# Mutating an antibody Fv against a Leptospira DUF4325 protein

The binder covered a patch of a Leptospira DUF4325 domain-containing protein where a strand, the loop after it and neighbouring helices came together, mixing hydrophobic side chains with charged ones.

Target sequence: MTFKIFDHIGKSGLDSDKAVRFINEVVVPNSITSEEKIVLDFFGIHNVNSSFVNALFLNLFVKFGSEIVSNRLKVINCRSNIADIVEAGIDYSFERSKELIAT

Starting heavy and light chains: VH: EVQLVESGGDLVKPGGSLKLSCAASGFTFSRVNMSWVRQTPDKRLEWVATIEYLEGSTYYPDSVKGRFTISRDNAKNTLYLQMSSLKSEDSAMYYCARMSWWFPDGLNYWGQGTLVTVSA VL: DIVMTQSPSSLTVTAGEKVTMSCTSSQSVPDDDDDDYDLTWYQQKPGQPPKVLIYWASYRQSGVPDRFTGSGSGTDFTLTISSVQAEDLAVYYCQNEHKGRITFGGGTKLELK

This is the structural model for those sequences.
């Protein structure tokens, strides 16, 4: 299932509280009963900061678990100027979620 | 800036061995999947190996399985391809290329290639 | 393995013309175990390595002009260039990935008159 971040966030991902609400209110309810890919569509997102990206992906990993996210998460339409921050945020959140489970 | 620089291509005889290297910079090498793809003289592209970053799984087509071994050294930011029992049909330009685990955008960056020639 | 067949093998066109090329797979893409269209189009200009144009059959890579459009599903896929420019002279390859195995089409060479 594809989730268009722009429809909920607009062009700038700068508010970590909006990231958490998007995952909890849009992604989780529509993905919890499915085995489909979780596709996050970054079309129209021009800027992000690390707090928004980390909040988005860590919350996703916490809600679904690292195995499900590793097998189902894909990111599309990510602009080159934010791609490194987004990919780093996913990797950080993956490692952070494993630490939370281990404790 | 992303860079992938292949090396180790050479002229070798059938039955010989060769080890290719790919030096990576400008990105977090340890967090991407890496592949070798060769381009034969007739311009066909042939995939030859992939190594995944998360669990280190390796994949090969039947044409090279058992003869080629992909490996990586994350401390040196270097990808390798060990080739043995080389045949004339292995003659090609060998590219290293990267693939994201999270982005489905294929082999999204390629090096310039290193030439391997297998001839009697 | 999935076999990818491209046609035509070459095209010669005038700048500004619309170009269409096809890629056909031996098995449906996606298959029953996968809900995505794991088909990628690459452009290779002379003397350069390939680069991604289109992924998942229809998504443009960052920096790829709007004149490039990918479409299709199942076994039949199409790359369209709405108005060919001189910089579009290249060989175009389709590619599938299925269960970790990668297969390329034979390529379509685009030339200008």
């Amino acid at each position: 299932m594809t989730f268009k971040i722009f429809d909920h966030i607009g062009k700038s991902g700068l508010d970590s509280d909006k990231a958490v609400r998007f995952i909890n209110e849009v992604v989780v309810p529509n993905s919890i009963t499915s085995e489909e890919k979780i596709v996050l569509d970054f079309f129209g997102i021009h800027n992000v900061n690390s707090s928004f990206v980390n909040a988005l992906f860590l919350n996703l990993f916490v809600k679904f678990g690292s195995e499900i996210v590793s097998n189902r998460l894909k990111v599309i339409n990510c602009r080159s100027n934010i791609a490194d921050i987004v990919e780093a945020g996913i990797d950080y959140s993956f490692e952070r979620s494993k630490e939370l489970i281990a404790t | 800036e992303v860079q992938l620089v292949e090396s180790g291509g050479d002229l070798v005889k059938p039955g010989g061995s060769l080890k290719l290297s790919c030096a990576a910079s400008g990105f977090t090498f340890s967090r991407v999947n890496m592949s070798w793809v060769r381009q034969t003289p007739d311009k066909r592209l042939e995939w030859v190996a992939t190594i995944e970053y998360l669990e280190g799984s390796t994949y090969y087509p039947d044409s090279v399985k058992g003869r080629f071994t992909i490996s990586r050294d994350n401390a040196k930011n270097t990808l390798y391809l060990q080739m043995s029992s080389l045949k004339s049909e292995d003659s090609a330009m060998y590219y290293c290329a990267r693939m994201s685990w999270w982005f489905p955008d294929g082999l999204n960056y390629w090096g310039q290639g290193t030439l391997v020639t297998v001839s009697a | 393995d999935i076999v990818m067949t491209q046609s035509p093998s070459s095209l010669t066109v005038t700048a500004g013309e619309k170009v269409t090329m096809s890629c056909t797979s031996s098995q449906s893409v996606p298959d029953d175990d996968d809900d995505d269209y794991d088909l990628t189009w690459y452009q290779q200009k002379p003397g350069q390595p390939p680069k991604v144009l289109i992924y998942w059959a229809s998504y443009r890579q960052s920096g790829v002009p709007d004149r490039f459009t990918g479409s299709g599903s199942g076994t039949d896929f199409t790359l369209t260039i709405s108005s060919v420019q001189a910089e579009d002279l290249a060989v175009y390859y389709c590619q599938n990935e299925h269960k970790g195995r990668i297969t390329f089409g034979g390529g379509t060479k685009l030339e200008l008159k």

Residues were numbered sequentially along each chain, not by an antibody scheme. Structures and changes in binding all came from computation, and none was measured at the bench.

At the outset, heavy-chain Trp102 in CDR-H3 lay against the target's Phe61, Ser70, Leu73 and Ile90, hydrogen-bonded to Asp91 and paired its backbone with that of Val75. The light chain gathered around the target's Ile76.

## Step 1: heavy-chain phenylalanine 103 to tyrosine

This mutation gave a far poorer predicted binder than the starting design, which remained the current lead. Heavy-chain Phe103, in CDR-H3, had nestled among the target's Val75, Cys78, Ala83 and Val86, whereas the variant could not be docked with confidence. That greasy pocket probably offered neither room nor a partner for the added hydroxyl.

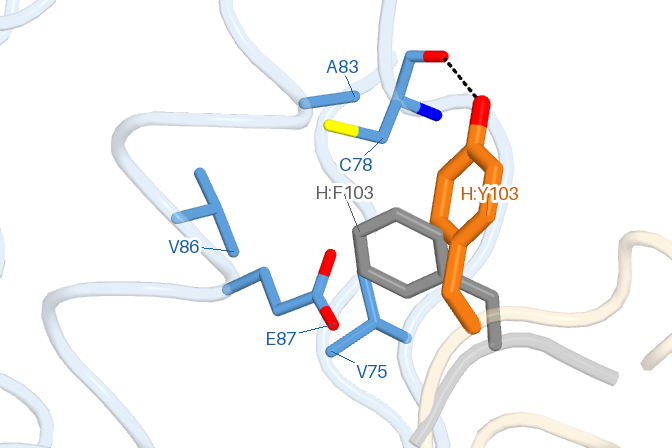
Heavy-chain phenylalanine 103 (gray) to tyrosine (orange), with the target's Val75, Cys78, Ala83, Val86 and Glu87 in blue. In every panel, a dashed line is a polar contact in that particular model; the text follows the consensus of the predictions, so the two can differ.

## Step 2: heavy-chain tyrosine 53 to histidine and light-chain aspartate 34 to asparagine

The pair left predicted binding about unchanged and was not kept. In CDR-H2, heavy-chain Tyr53 had only grazed the target's Asp91, and histidine made no lasting contact. In CDR-L1, light-chain residue 34 brushed the target's Lys37 either way. Heavy-chain Arg98 gained a salt bridge to the target's Glu87, and heavy-chain Trp101 settled against Ser70 and Phe94, without net benefit.

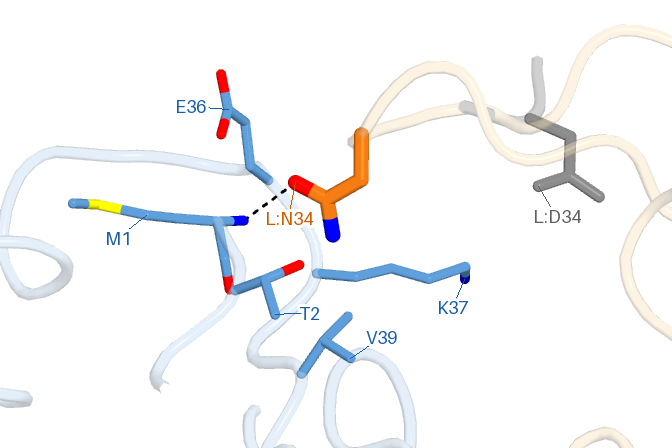
Light-chain aspartate 34 to asparagine near the target's Glu36 and Lys37, with the old binder overlaid on the new pose.

## Step 3: light-chain tryptophan 56 to aspartate

The variant was a much poorer predicted binder and was dropped. Light-chain Trp56, in CDR-L2, had covered the target's Val39, Lys74 and Ile76; with aspartate, no reliable pose emerged. A small carboxylate presumably could not replace a broad ring on these strands, even with a lysine nearby.

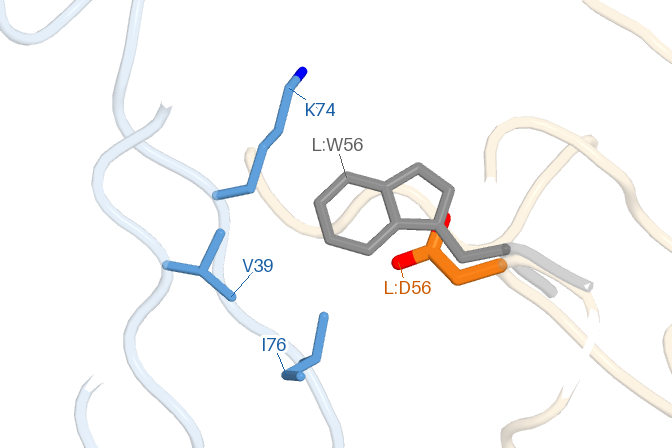
Light-chain tryptophan 56 to aspartate, overlaid on the earlier pose, with the target's Val39, Lys74 and Ile76.

## Step 4: heavy-chain leucine 54 to aspartate

A better predicted binder resulted, and it became the current lead. Heavy-chain Leu54, in CDR-H2, had rested on the target's Phe94. Aspartate made no steady contact, but heavy-chain Arg31 now lay against that ring. The gain may have come from this rearrangement, though the contacts did not clearly explain it.

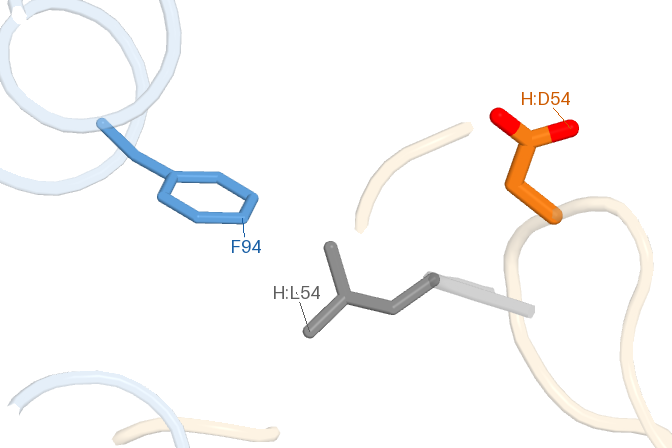
Heavy-chain leucine 54 to aspartate beside the target's Phe94.

## Step 5: heavy-chain arginine 31 to leucine

Leucine here made a far poorer predicted binder, so arginine stayed. In the current lead, this CDR-H1 arginine had leaned on the target's Asp91 and Phe94 and formed salt bridges with Asp91 and Glu95. Leucine kept the packing but could not pair charges, and heavy-chain Ser100 lost its hydrogen bond to the target's Glu87. Those losses may have mattered with the rest of the binder as it then stood.

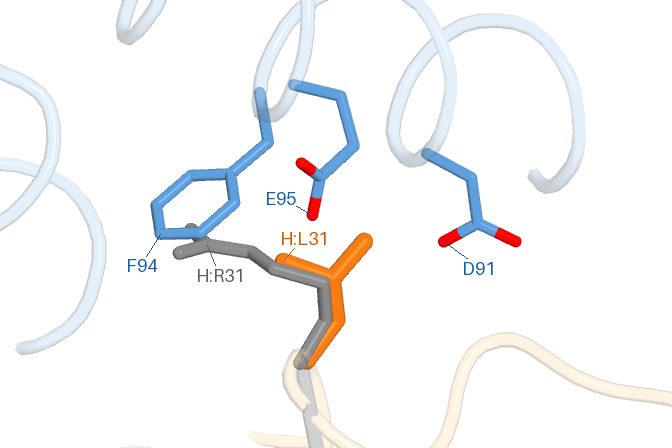
Heavy-chain arginine 31 to leucine by the target's Asp91, Phe94 and Glu95, with the old binder overlaid on the new pose.

## Step 6: light-chain serine 62 to threonine

The threonine variant was a poorer predicted binder and was set aside. Light-chain Ser62, in CDR-L2, had hydrogen-bonded to the backbone of the target's Ser80. Threonine bonded to the Cys78 backbone instead and pressed on Arg79, while light-chain Trp56 lost its hold on the target's Ile76. The extra methyl group may have nudged the light chain out of position.

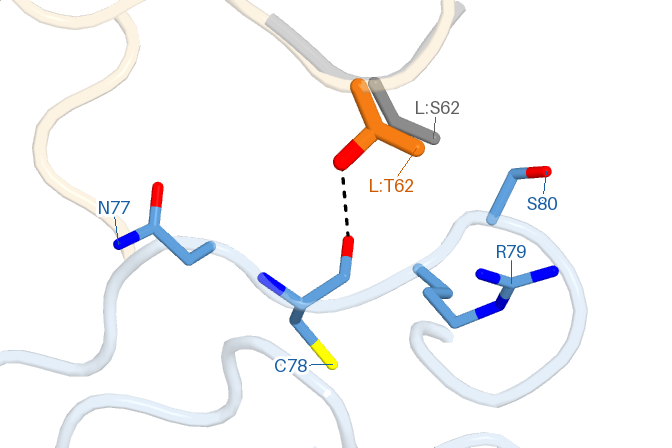
Light-chain serine 62 to threonine with the target's Asn77, Cys78, Arg79 and Ser80.

## Step 7: light-chain aspartate 34 to glutamate

This variant was neither a better nor a poorer predicted binder, and the current lead stood. Neither side chain held a contact with the target, so lengthening the acid apparently altered little.

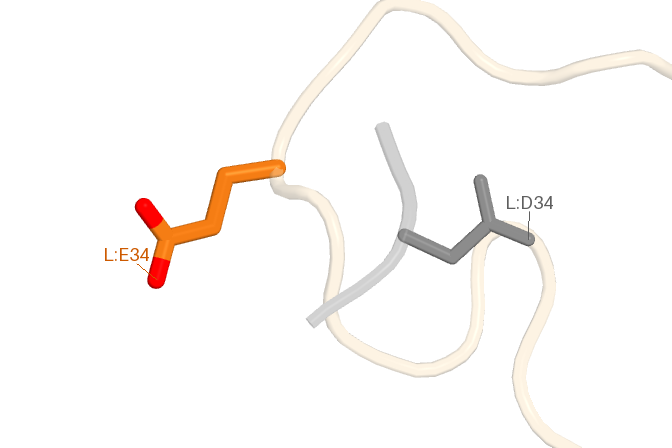
Light-chain aspartate 34 to glutamate, with the old binder overlaid on the new pose and no target residue close enough to draw.

## Step 8: heavy-chain arginine 31 to leucine and asparagine 33 to histidine

Together these produced a poorer predicted binder, which was discarded. Heavy-chain Leu31 touched the target's Asp91 and Glu95, without arginine's salt bridges or its Phe94 contact. Heavy-chain residue 33, also in CDR-H1, engaged the target in neither form. Heavy-chain Trp101 and light-chain Trp56 picked up the target's Ser70 and Lys37 respectively, while heavy-chain Phe103 slipped off Ala83. The setback was milder than with leucine alone, hinting at an indirect effect of histidine.

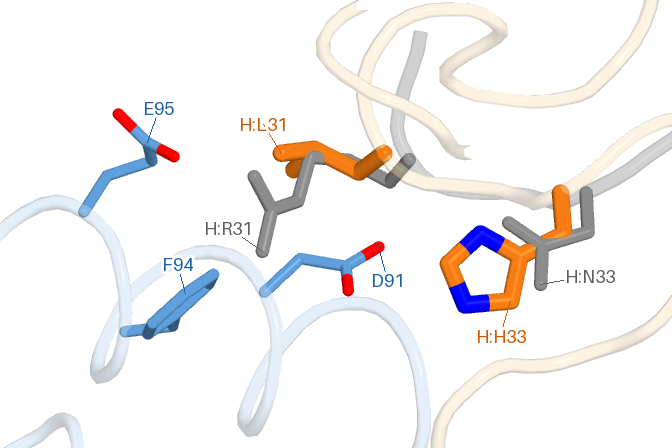
Heavy-chain arginine 31 to leucine and asparagine 33 to histidine, with the target's Asp91, Phe94 and Glu95.

## Step 9: heavy-chain proline 104 to alanine

With alanine, the design was a markedly poorer predicted binder, and proline was retained. Heavy-chain Pro104 had sat against the target's Lys74 and Ile76, but alanine only skimmed Val75 and Ile76. Proline probably supplied both a snug surface and the stiffness to hold CDR-H3 along the strand.

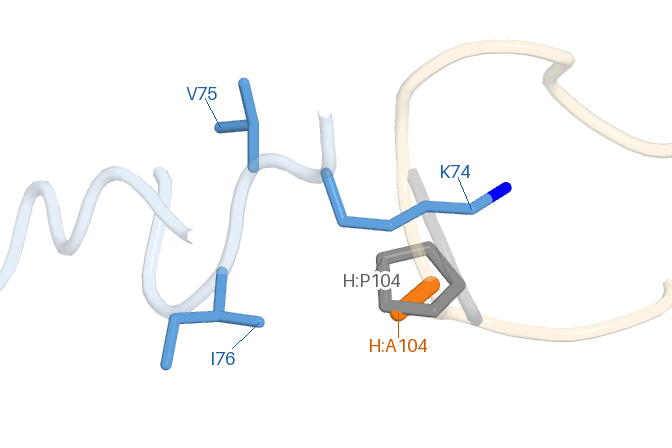
Heavy-chain proline 104 to alanine beside the target's Lys74, Val75 and Ile76.

## Step 10: light-chain tyrosine 55 to tryptophan

The outcome was a far poorer predicted binder, leaving the current lead in place. Light-chain Tyr55, a framework residue, had lain on the target's Ile76 and hydrogen-bonded to the Asn77 backbone. The tryptophan variant found no dependable pose, perhaps because the larger ring fitted badly and lacked tyrosine's hydroxyl.

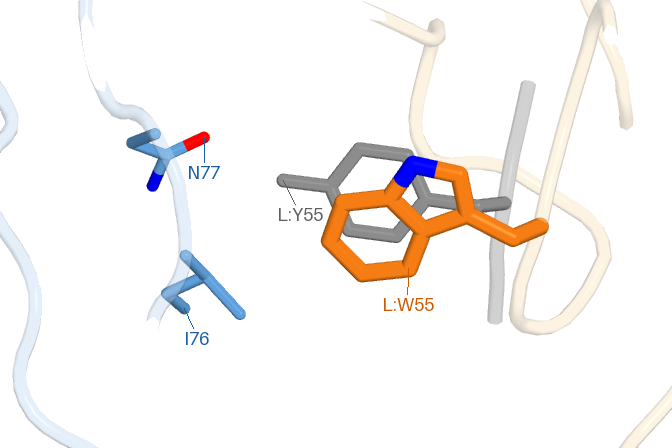
Light-chain tyrosine 55 to tryptophan with the target's Ile76 and Asn77.

## Step 11: heavy-chain arginine 31 to leucine and tryptophan 101 to glutamine

This combination was a better predicted binder and took over as the current lead. Heavy-chain Leu31 gave up the salt bridges but lay across the target's Asp91, Phe94 and Glu95. In CDR-H3, heavy-chain Gln101 lost tryptophan's hydrogen bond to the target's Ser70 backbone, while its own backbone still bonded to Lys74.

Leucine alone had fared badly in the same design, so glutamine made the difference in this pairing, although it was never tried by itself. Removing the bulky indole may have let the heavy chain settle without needing the salt bridges.

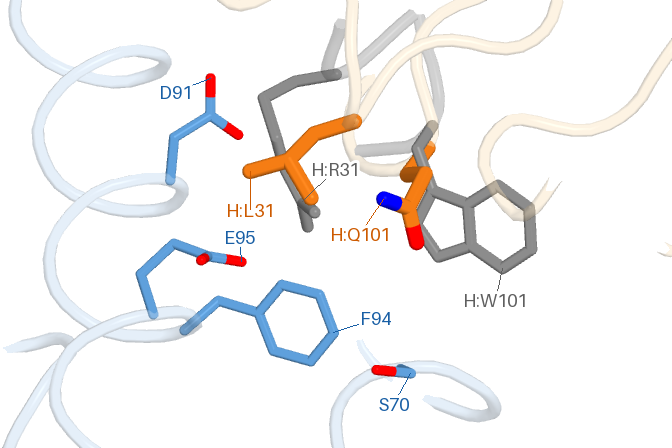
Heavy-chain arginine 31 to leucine and tryptophan 101 to glutamine, with the target's Ser70, Asp91, Phe94 and Glu95.

## Step 12: heavy-chain serine 100 to histidine and proline 104 to methionine

The double mutant was a much poorer predicted binder and went no further. Heavy-chain Ser100 had hydrogen-bonded to the target's Glu87, and heavy-chain Pro104 had met Lys74 and Ile76. The variant's placement was too uncertain to read contacts from. Losing proline was a plausible cause, given step 9, but crowding by histidine could also have contributed.

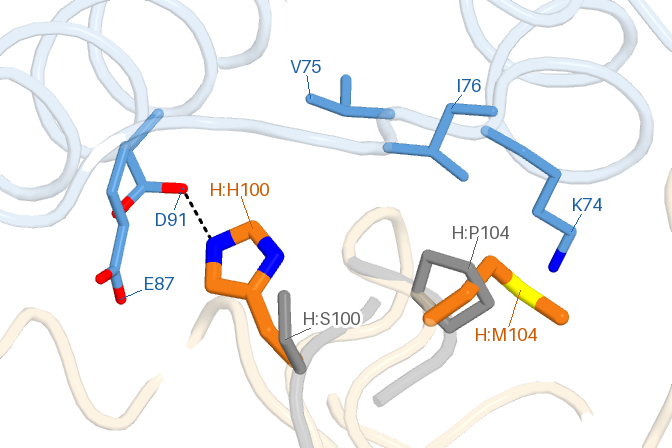
Heavy-chain serine 100 to histidine and proline 104 to methionine, with the target's Lys74, Val75, Ile76, Glu87 and Asp91.

## Step 13: heavy-chain tyrosine 53 to arginine and light-chain tyrosine 55 to glycine

These mutations yielded a far poorer predicted binder and were not adopted. Heavy-chain residue 53 traded a faint contact with the target's Phe94 for one with Ser70. Light-chain Gly55 lost tyrosine's grip on the target's Ile76 and Asn77. Heavy-chain Ser100, Trp102 and Phe103 also let go of the target's Glu87, Phe94 and Ala83 respectively. The missing light-chain ring seemed the likelier cause, but neither mutation was tested alone.

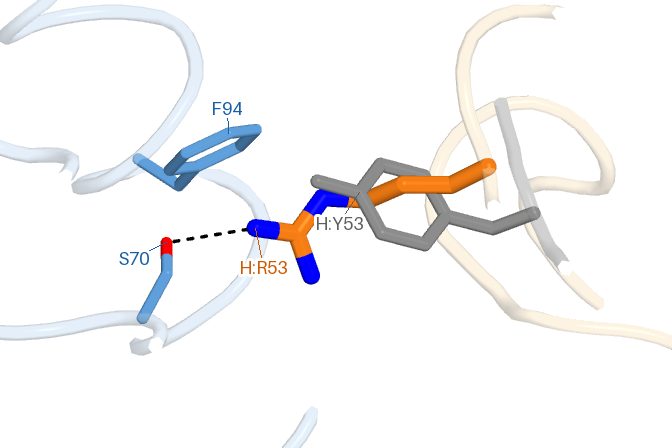
Heavy-chain tyrosine 53 to arginine near the target's Ser70 and Phe94.

## Step 14: heavy-chain glutamine 101 to leucine

Leucine made the design a better predicted binder, and the variant became the current lead. The backbone of heavy-chain residue 101 kept its hydrogen bond to the target's Lys74. Light-chain Asp33 came against the target's Glu36, a like charge, and heavy-chain Ser100 lost its bond to Glu87, so the contacts did not account for the gain. A medium-sized nonpolar side chain may simply have cost less to shield from water.

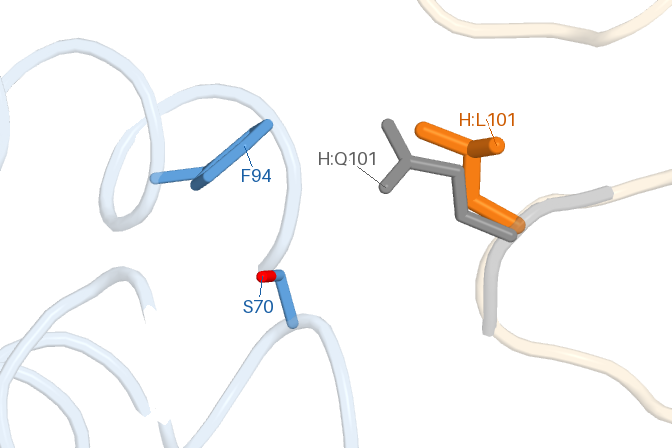
Heavy-chain glutamine 101 to leucine with the target's Ser70 and Phe94.

## Step 15: light-chain aspartate 34 to glutamate

Tried on the current lead, this mutation gave an essentially equivalent predicted binder, and aspartate was kept. As before, neither residue engaged the target steadily.

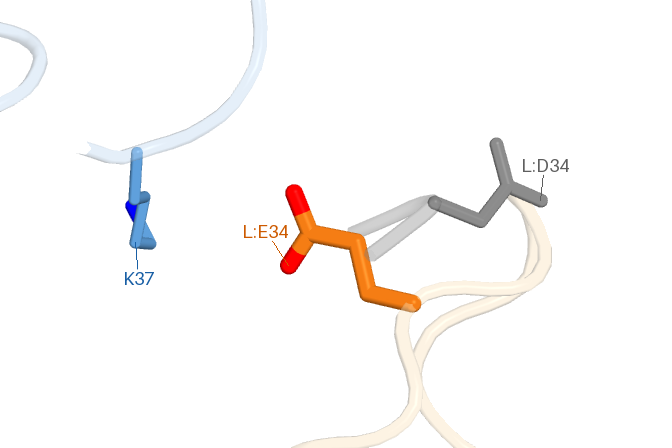
Light-chain aspartate 34 to glutamate near the target's Lys37.

## The resulting design

The best design came from step 14 and carried heavy-chain Leu31, Asp54 and Leu101, with the light chain unchanged. It was a far better predicted binder than the start, with a confidently modelled interface.

Final sequences: VH: EVQLVESGGDLVKPGGSLKLSCAASGFTFSLVNMSWVRQTPDKRLEWVATIEYDEGSTYYPDSVKGRFTISRDNAKNTLYLQMSSLKSEDSAMYYCARMSLWFPDGLNYWGQGTLVTVSA VL: DIVMTQSPSSLTVTAGEKVTMSCTSSQSVPDDDDDDYDLTWYQQKPGQPPKVLIYWASYRQSGVPDRFTGSGSGTDFTLTISSVQAEDLAVYYCQNEHKGRITFGGGTKLELK

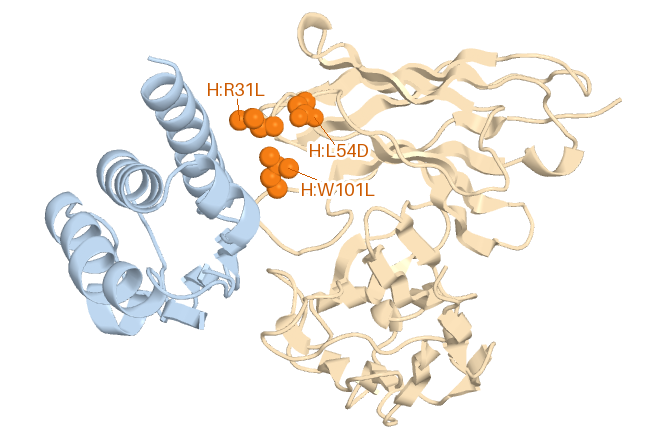
The final complex, with the target in pale blue, the binder in pale orange and the mutated side chains as orange spheres.

## What the target wanted from a binder

The predictions favored a hydrophobic CDR-H3 laid along the target's Lys74 to Ile76 strand and held by backbone hydrogen bonds. Heavy-chain Trp102, never varied, bridged the strand and helices. Beside it, heavy-chain position 103 needed a hydroxyl-free phenylalanine against the target's Val75, Ala83 and Val86, and position 104 a proline. Light-chain Tyr55, Trp56 and the untested Tyr59 enclosed the target's Ile76, and a small serine at light-chain 62 suited the adjoining loop.

Near the target's Asp91, Phe94 and Glu95, the models accepted leucine at heavy-chain 31 only once heavy-chain Trp101 had been replaced, and preferred leucine to glutamine at 101. Aspartate beat leucine at heavy-chain 54, and heavy-chain Arg98 ended up paired with the target's Glu87. Light-chain 34 made little difference. Above all, the predictions argued against adding polarity to the hydrophobic contacts around the target's strand, resizing the light-chain rings or giving up the CDR-H3 proline.